A binder for this bacterial nucleotidyltransferase faces a problem of mixed chemistry. The site is a helical surface where nonpolar side chains lie among acidic and basic ones, so a partner must cover the greasy patches without burying a charge that has nothing to pair with.

Target sequence: MILNTDHLRRCIRTMQSSLTLYEQAESESIDQEVFRNAIVKGYELTQETAFKLLKKALRDFGHGAKKLDATPIKEILRLAATHGLMTLEEVERWFAYRDNRNSTAHDYGEGFAKETLVLLPGFIADVTRLEAMLRERFGEKDDNAQA

The starting design is a 94-residue minibinder: LRRRLREEEDEEEEEELSPEMRDMLLDILNGYRNGNGYAWAEAVFKFLDKLDDLLDDDFDDDDDDDDDDDDEIVNAWELFFELLQDLRRERQAA

In silico complex, binder last:
Amino acid sequence: MILNTDHLRRCIRTMQSSLTLYEQAESESIDQEVFRNAIVKGYELTQETAFKLLKKALRDFGHGAKKLDATPIKEILRLAATHGLMTLEEVERWFAYRDNRNSTAHDYGEGFAKETLVLLPGFIADVTRLEAMLRERFGEKDDNAQA
Amino acid sequence: LRRRLREEEDEEEEEELSPEMRDMLLDILNGYRNGNGYAWAEAVFKFLDKLDDLLDDDFDDDDDDDDDDDDEIVNAWELFFELLQDLRRERQAA
């Protein structure tokens, strides 16, 4: 099947820029609070977009769409590893991202947002790698060798 | 078709951004320009709450979403980011 990863790429770019806005904001300012909440939302959105694409990719291995939609996200990640789309080490990191996302969605306190900020550089690297893998294996064939 | 310049915001609301989402982004802009920092933060938090509602609906609604990405959510988030960058530039230019 052919996947379009443009939405995921846009999410990644936007989240990186949200982190920049947060880093430039004055400590304890209203702006910093706004950008911190924007980062948390971008983190949630980027994960959901990535999981939707991963579920679509898993259809190529014989999994039904309705079955995949009913499957918990951590099992989706295990299926991806079973089919060679992720390493077991990646899956373990994605479990942490999913657990942190759930905690942040239910609690907007500074402590949980701070935990997200600690994970964010690793998450950005991992989701960028996932997008590249999905685009390479399931995207439109394109020549991307230019600088 | 799409305009990134602010003077044509009204022409884009019909394509992939609901009138409700457009109004929320305009509230953020107006809160920043006409209010104190508290007003624009409140407008942003309302927008983020709406995104939560859309994400929750997307997960609970399984029949029409299986083959389509939700363009509205991604488009709204990207436009929200563009608005935040524009507001930062306005503050830096002042």
């Amino acid at each position: 099947m052919i996947l379009n990863t443009d939405h995921l790429r846009r999410c990644i770019r936007t989240m990186q820029s949200s982190l920049t806005l947060y880093e430039q904001a004055e400590s304890e300012s209203i702006d910093q609070e706004v950008f911190r909440n924007a980062i948390v939302k971008g983190y949630e959105l980027t994960q959901e977009t990535a999981f939707k694409l991963l579920k679509k990719a898993l259809r190529d291995f014989g999994h039904g769409a309705k079955k995949l939609d009913a499957t918990p996200i951590k099992e989706i990640l295990r299926l991806a590893a079973t089919h060679g789309l992720m390493t077991l080490e990646e899956v373990e990191r994605w479990f942490a991202y999913r657990d942190n996302r759930n905690s942040t969605a239910h609690d907007y306190g500074e402590g949980f947002a701070k935990e997200t900020l600690v994970l964010l550089p690793g998450f950005i690297a991992d989701v960028t790698r996932l997008e590249a893998m999905l685009r390479e294996r399931f995207g439109e064939k394109d020549d991307n060798a230019q600088a | 078709l799409r305009r990134r310049l602010r003077e044509e915001e009204d022409e884009e609301e019909e394509e992939e951004l609901s009138p409700e989402m457009r109004d929320m982004l305009l509230d953020i802009l107006n809160g920043y320009r006409n209010g104190n920092g508290y007003a624009w933060a409140e407008a942003v938090f309302k927008f983020l709450d709406k995104l939560d509602d859309l994400l929750d609906d997307d997960f609970d609604d399984d029949d029409d979403d299986d083959d389509d990405d939700d363009d509205e959510i991604v488009n709204a988030w990207e436009l929200f980011f563009e608005l935040l960058q524009d507001l930062r530039r306005e503050r830096q230019a002042a």

The binder meets the target mainly through its third and fourth helices. Each variant is built on the template, meaning the best design so far, and every mutation is in the binder. All structures and outcomes here are computed, not measured, and real binding may differ.

## Variant 1: F59M+I73K+N75T+F81M

Binder loop residue Phe59 rests on target Glu48. In helix 4, Ile73 touches target Leu45, Asn75 hydrogen-bonds to Arg10, and Phe81 covers Thr14 and Ser17. Judged against the template, this variant's predicted hold is neither firmer nor looser, so it is set aside.

Met59 finds no lasting partner, and Lys73 keeps Leu45 but approaches the like-charged target Lys52. Thr75 preserves the hydrogen bond, while Met81 touches target Thr14, Ser18 and Ala38. Small gains and losses may cancel.

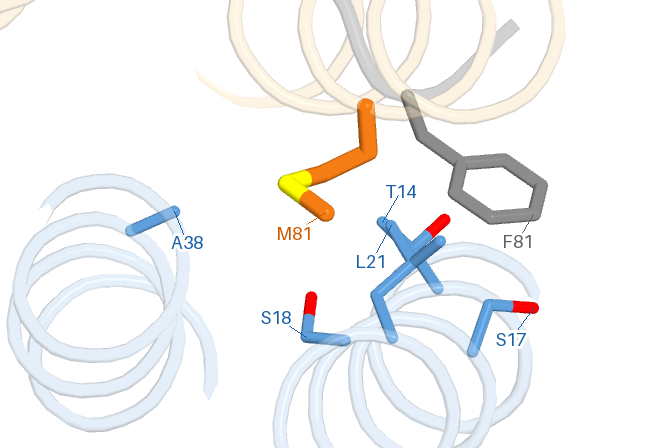
F81M near target Thr14, Ser17, Ser18, Leu21 and Ala38, with the old side chain gray, the new one orange and target residues blue. Here and below, any dashes link polar atoms that lie close in one sampled model; the text follows the consensus of the predictions, so the two can differ.

## Variant 2: Y38N+L51E

In binder helix 3, Tyr38 lies against target Ile30 and Leu51 against target Lys41. Set against the template, the variant's predicted binding is inferior, and it is dropped.

The model cannot place this binder reliably, so its new contacts are unknown. Glutamate might seem a natural partner for lysine, but lysine also has a hydrocarbon stem that leucine can cover. Losing nonpolar surface at either position could be responsible.

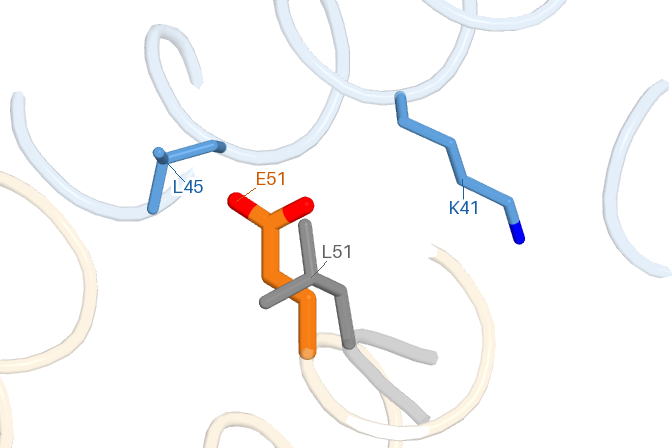
L51E with target Lys41 and Leu45.

## Variant 3: I73L+F81V

Binder Ile73 contacts target Leu45, and Phe81 contacts target Thr14 and Ser17. This pair versus the template: stronger in prediction. It becomes the new template.

Leu73 keeps Leu45, and Val81 adds Ser18 to its predecessor's contacts. Elsewhere, binder Arg88 gains a hydrogen bond to the backbone of target Gln24, while binder Phe45 leaves Val34. A compact side chain may let the helix settle better against these small residues, though neither mutation is tested alone.

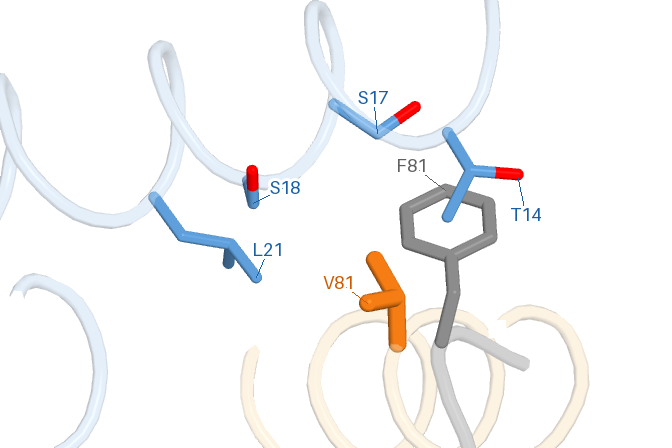
F81V with target Thr14, Ser17, Ser18 and Leu21.

## Variant 4: V44K+D67T+L73F+N75R

Binder Val44 sits on target Val34, Asp67 grazes Lys56, Leu73 meets Leu45, and Asn75 hydrogen-bonds to Arg10. The predicted effect is strongly affinity-reducing, and the template stays.

No dependable binding geometry emerges. Plausibly, Lys44 forces a charge onto a nonpolar patch, Arg75 repels target Arg10, or Phe73 crowds its neighbors. These possibilities cannot be separated.

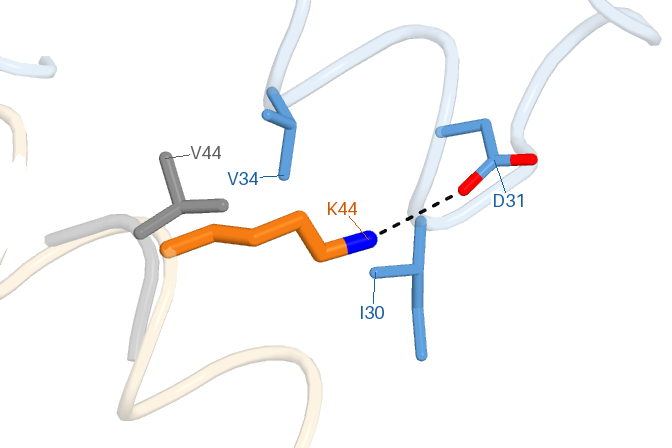
V44K with target Ile30, Asp31 and Val34.

## Variant 5: D62G

Asp62, in a binder loop, has no persistent contact with the target. The variant's modelled hold is no firmer or looser than the template's, so Asp62 remains.

Gly62 makes no lasting contact either. Removing a charge and adding flexibility here apparently matters little.

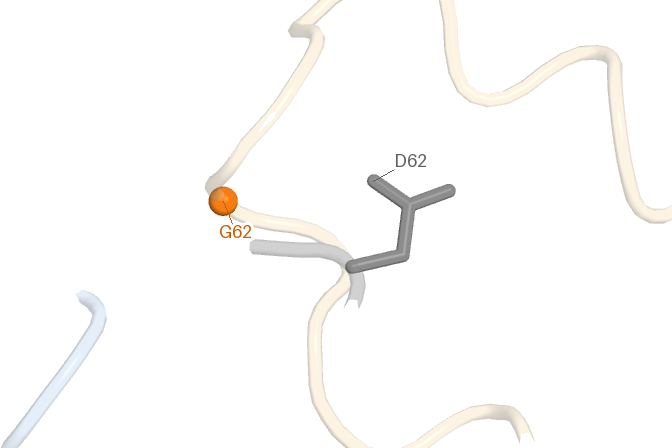
D62G, with the old binder overlaid on the new pose and no target residue near enough to draw.

## Variant 6: D71Q+L84F

In binder helix 4, Asp71 touches and hydrogen-bonds to target His7, while Leu84 spans target Leu21 and Phe35. Compared with the template, binding is computed to be inferior, and both mutations are discarded.

Gln71 still touches His7 but loses the hydrogen bond. Phe84 retains Phe35 but loses Leu21. Either loss could account for the decline, and a larger side chain does not necessarily reach more partners.

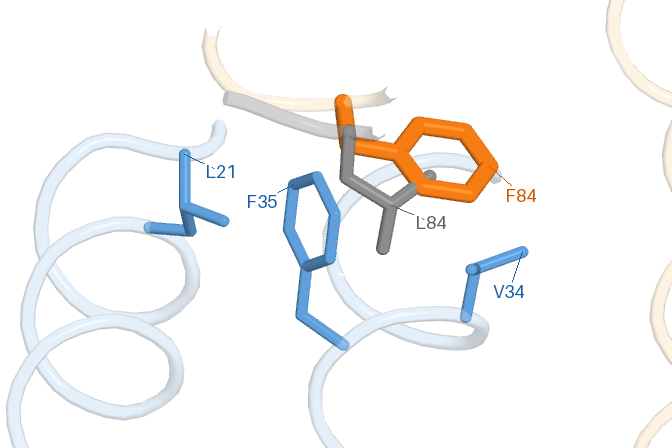
L84F with target Leu21, Val34 and Phe35.

## Variant 7: L48N+F80K

Binder Leu48, in helix 3, lies across target Asn37 and Lys41, and Phe80, in helix 4, covers target Ala38. This pair versus the template: far weaker in prediction, and not kept.

The model finds no trustworthy arrangement of the complex. Both mutations put polar groups in the middle of the interface, where shedding water is probably costly. They may also disturb packing between the binder's own helices.

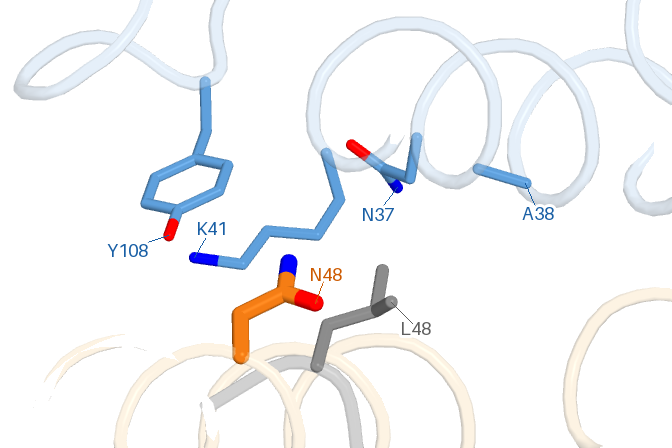
L48N with target Asn37, Ala38, Lys41 and Tyr108.

## Variant 8: F45L+L48A+D67T+E78K

Binder Phe45 touches target Glu33 and Asn37, Leu48 touches Asn37 and Lys41, Asp67 brushes Lys56, and Glu78 forms a salt bridge with Arg10. The set is predicted to be strongly affinity-reducing and is rejected.

Leu45 now only skims target Asn37, Ala48 keeps just Lys41, and Thr67 remains marginal. Lys78 touches Arg10 but cannot form the bridge. Binder Val74 also loses target His7 and Arg10, while Leu84 trades Leu21 for Val34. Thinner packing and the charge reversal probably both contribute.

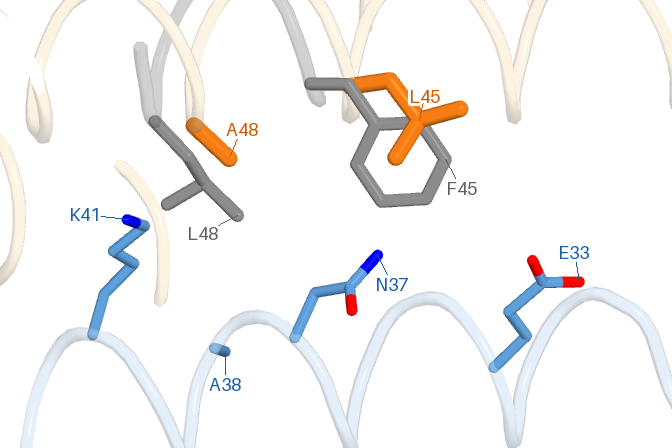
L48A+F45L with target Glu33, Asn37, Ala38 and Lys41.

## Variant 9: L55R

Leu55, in binder helix 3, makes only glancing contact with target Lys41, Glu44, Leu45 and Glu48. Judged against the template, the expected hold is essentially unchanged, so leucine stays.

Arg55 forms salt bridges with Glu44 and Glu48 but also approaches target Lys41 and Arg101, and binder Val74 loses His7. In such a mixed neighborhood, repulsion may offset attraction.

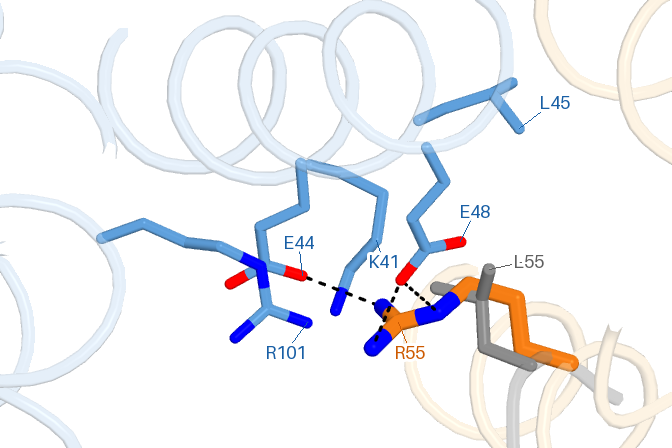
L55R with target Lys41, Glu44, Leu45, Glu48 and Arg101.

## Variant 10: D52A

Asp52, in binder helix 3, pairs with target Lys41 but lies close to the like-charged Glu44. The variant's predicted binding is indistinguishable from the template's, and it is not adopted.

Ala52 rests against Lys41, and binder Leu48 gains target Ala38. Giving up the salt bridge seems to cost about as much as the relieved repulsion and added packing return.

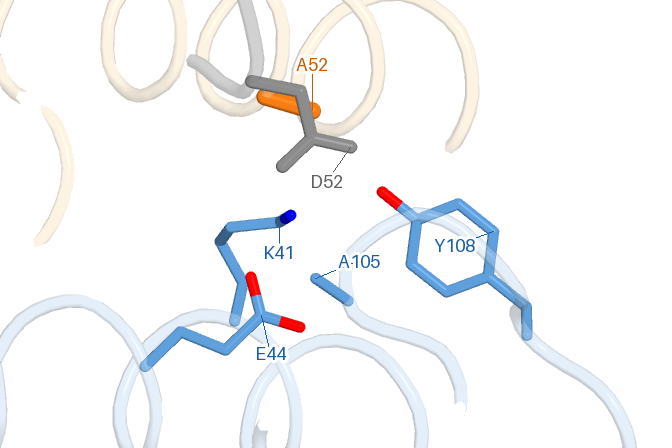
D52A with target Lys41, Glu44, Ala105 and Tyr108.

## Variant 11: F59Y+D67E

Binder Phe59 leans on target Glu48, and Asp67 just reaches target Lys56. This pair versus the template: equivalent in prediction, so the template stands.

Tyr59 hydrogen-bonds to Glu48, and Glu67 forms a salt bridge with Lys56. Such peripheral bonds may earn little because water already satisfies these groups well.

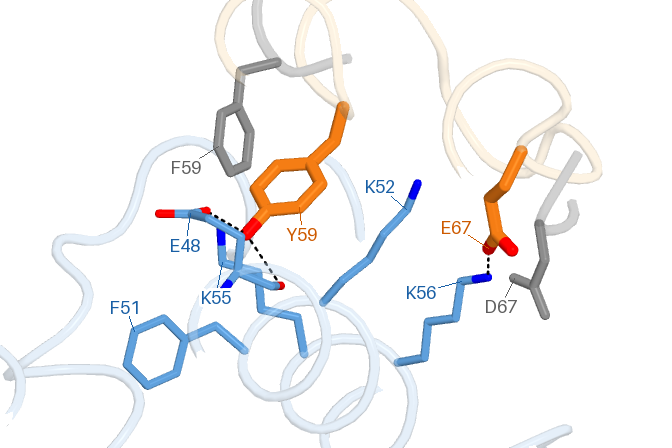
F59Y+D67E, with the old binder overlaid on the new pose, near target Glu48, Phe51, Lys52, Lys55 and Lys56.

## Variant 12: D67E+Q85K

Binder Asp67 lightly contacts target Lys56, while Gln85, in helix 4, hydrogen-bonds to target Ser17 and touches Leu21. The computed effect is affinity-neutral, and neither mutation is kept.

This time Glu67 has no stable partner, suggesting that its earlier bridge is fragile. Lys85 keeps Leu21 without the Ser17 bond, and binder Arg88 loses its bond to the Gln24 backbone. Neither bond appears essential.

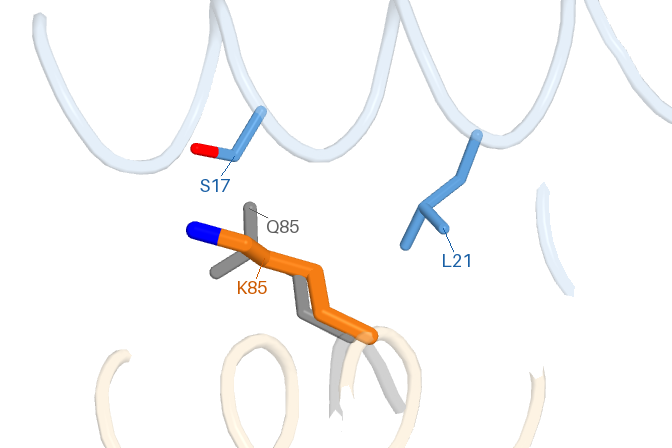
Q85K with target Ser17 and Leu21.

## Variant 13: G37R+A41T+D70E+L84H

In binder helix 3, Gly37 grazes target Ile30, and Ala41 grazes Ile30 and Val34. In helix 4, Asp70 pairs with target Lys52, and Leu84 touches Leu21 and Phe35. The variant's predicted hold is firmer than the template's, and it becomes the new template.

Arg37 forms a salt bridge with target Asp31, and Thr41 settles against Ile30. The longer Glu70 keeps Lys52 while also hydrogen-bonding to target His7. His84 retains both Leu21 and Phe35. Extra reach at the edges of the site is a likely explanation, but the credit belongs to the group.

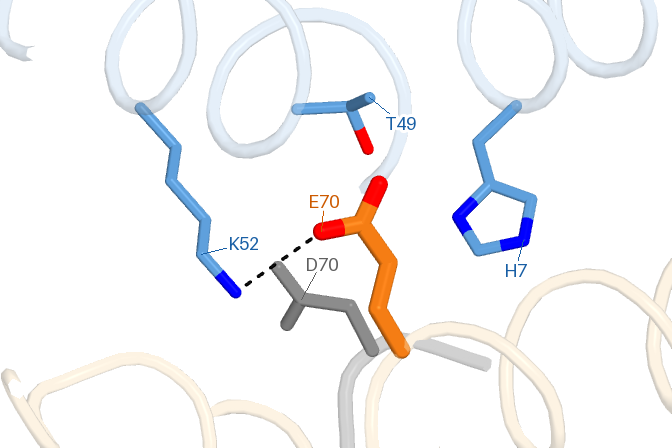
D70E with target His7, Thr49 and Lys52.

## Variant 14: E78Y+Q85F

Binder Glu78 forms a salt bridge with target Arg10, and Gln85 lies against target Leu21. Set against the template, predicted binding is far inferior, and the variant is dropped.

Tyr78 touches Arg10 without balancing its charge, while Phe85 contacts Thr20 and Leu21. Binder Phe45 gains target Glu33, but Leu55 loses Glu48, Phe59 loses Leu45, and Glu70 loses its His7 bond. As in variant 8, removing Glu78 accompanies a large decline, although the bulky rings may also shift the binder.

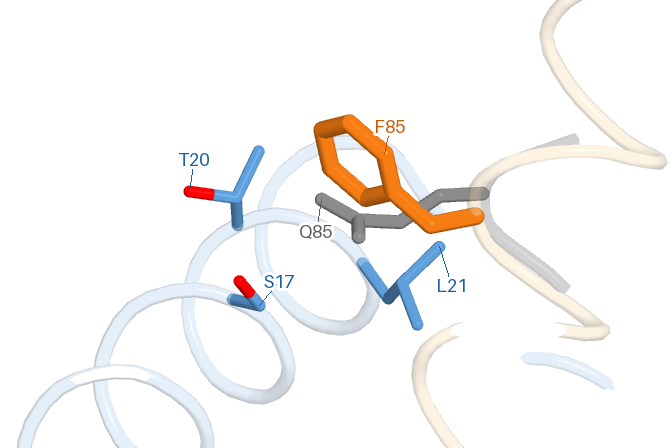
Q85F with target Ser17, Thr20 and Leu21.

## Variant 15: W77H

Trp77, in the middle of binder helix 4, contacts target Cys11, Thr14, Met15, Gly42 and Leu45. W77H versus the template: far weaker in prediction, so tryptophan stays.

His77 keeps Thr14, Gly42 and Leu45 and hydrogen-bonds to the backbone of target Ala38, but no longer reaches Cys11 or Met15. Binder Leu55 also loses Glu48, and His84 loses Leu21. Glycine's missing side chain leaves room on the target helix, which the broad indole probably fills much better than a small, polar ring.

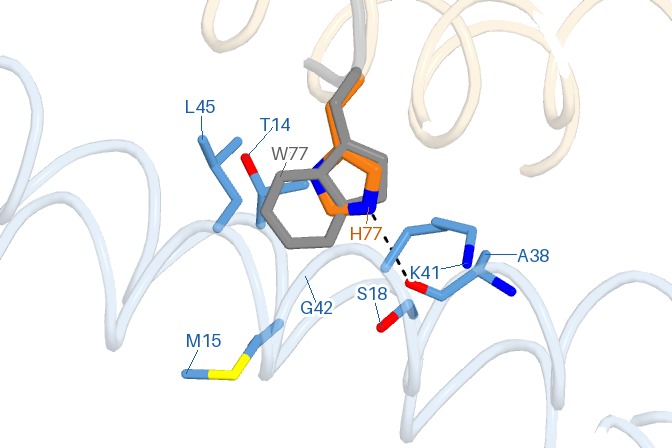
W77H with target Thr14, Met15, Ser18, Ala38, Lys41, Gly42 and Leu45.

## Variant 16: T41R

Thr41, in binder helix 3, touches target Ile30. The mutation is predicted to be affinity-enhancing, and this variant becomes the template.

Arg41 stretches across target Ile30, Glu33 and Val34 and forms a salt bridge with Glu33. Binder Arg37 and Trp40 gain contact with Ile30, and Phe45 with Glu33. Arginine appears to serve twice here, its stem covering nonpolar surface while its tip meets an acid.

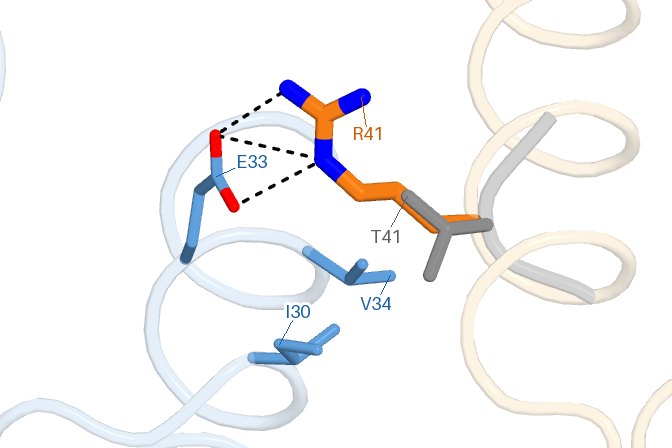
T41R with target Ile30, Glu33 and Val34.

## Variant 17: V74I

Val74, in binder helix 4, sits against target His7 and Arg10. Judged against the template, the modelled hold is about the same, so valine remains.

Ile74 additionally reaches target Cys11 and Leu45. Binder Asp71 gains a salt bridge with Arg10, and Glu78 nestles against Arg10 and Thr14. The contacts do not explain why no benefit follows.

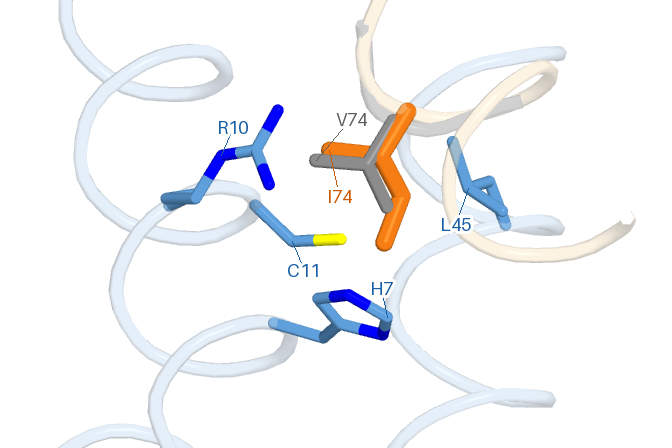
V74I with target His7, Arg10, Cys11 and Leu45.

## Variant 18: E70V

Binder Glu70 hydrogen-bonds to target His7 and forms a salt bridge with target Lys52. The variant's computed binding is indistinguishable from the template's, and glutamate is retained.

Val70 touches both residues without those polar bonds. Binder Asp71 gains a bridge to target Arg10, while Arg37 loses Ile30. The new bridge may compensate, or covering this spot may matter more than pairing its charge.

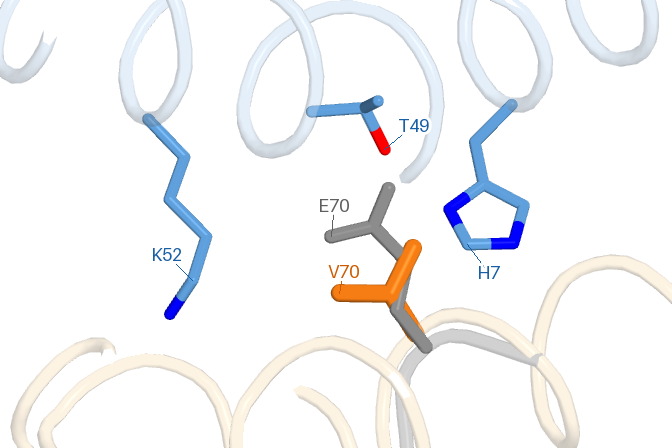
E70V with target His7, Thr49 and Lys52.

## What the target asks of a binder

The best design is variant 16, which differs from the start by G37R+A41R+D70E+I73L+F81V+L84H. It is predicted to bind far better than the starting design, with a confidently modelled interface.

Final sequence: LRRRLREEEDEEEEEELSPEMRDMLLDILNGYRNGNRYAWREAVFKFLDKLDDLLDDDFDDDDDDDDDDEDELVNAWELFVELHQDLRRERQAA

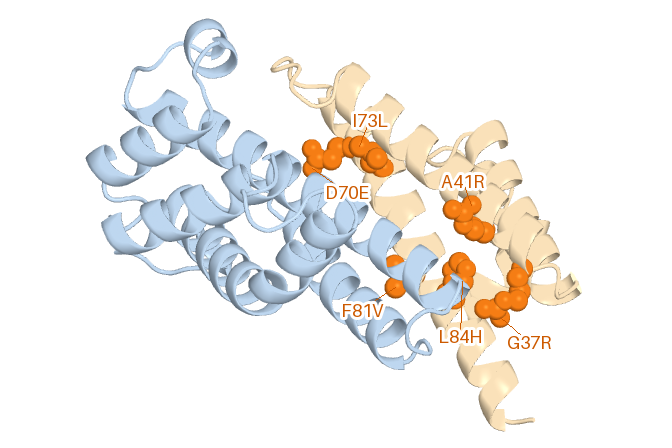
The final complex, with the target pale blue, the binder pale orange and side chains that differ from the start as orange spheres.

The predictions favor a nonpolar center built around binder Trp77, whose large ring lies over target Thr14, Met15, Gly42 and Leu45. Binder Val44, Leu48, Leu51, Leu73 and Phe80 surround it, and compact Val81 fits beside target Ser17 and Ser18. Evidence for these positions comes from combined mutations, but it points toward hydrophobic side chains that match the available space.

Around that center, the predictions favor charges suited to their local surroundings. Binder Arg41 covers target Ile30 and Val34 while pairing with Glu33, and Arg37 meets Asp31. Toward the other end, binder Glu78 pairs with target Arg10 and Arg13, and Asp71 hydrogen-bonds to His7. Position 84 appears to need a side chain that reaches both target Leu21 and Phe35.

The changes to avoid, by these predictions, are shrinking Trp77, making the central contacts polar, and removing the acid opposite target Arg10. Little is expected from extra polar bonds at binder positions 59 and 67, or from adjusting charge at 52 and 55, where the target presents both signs side by side.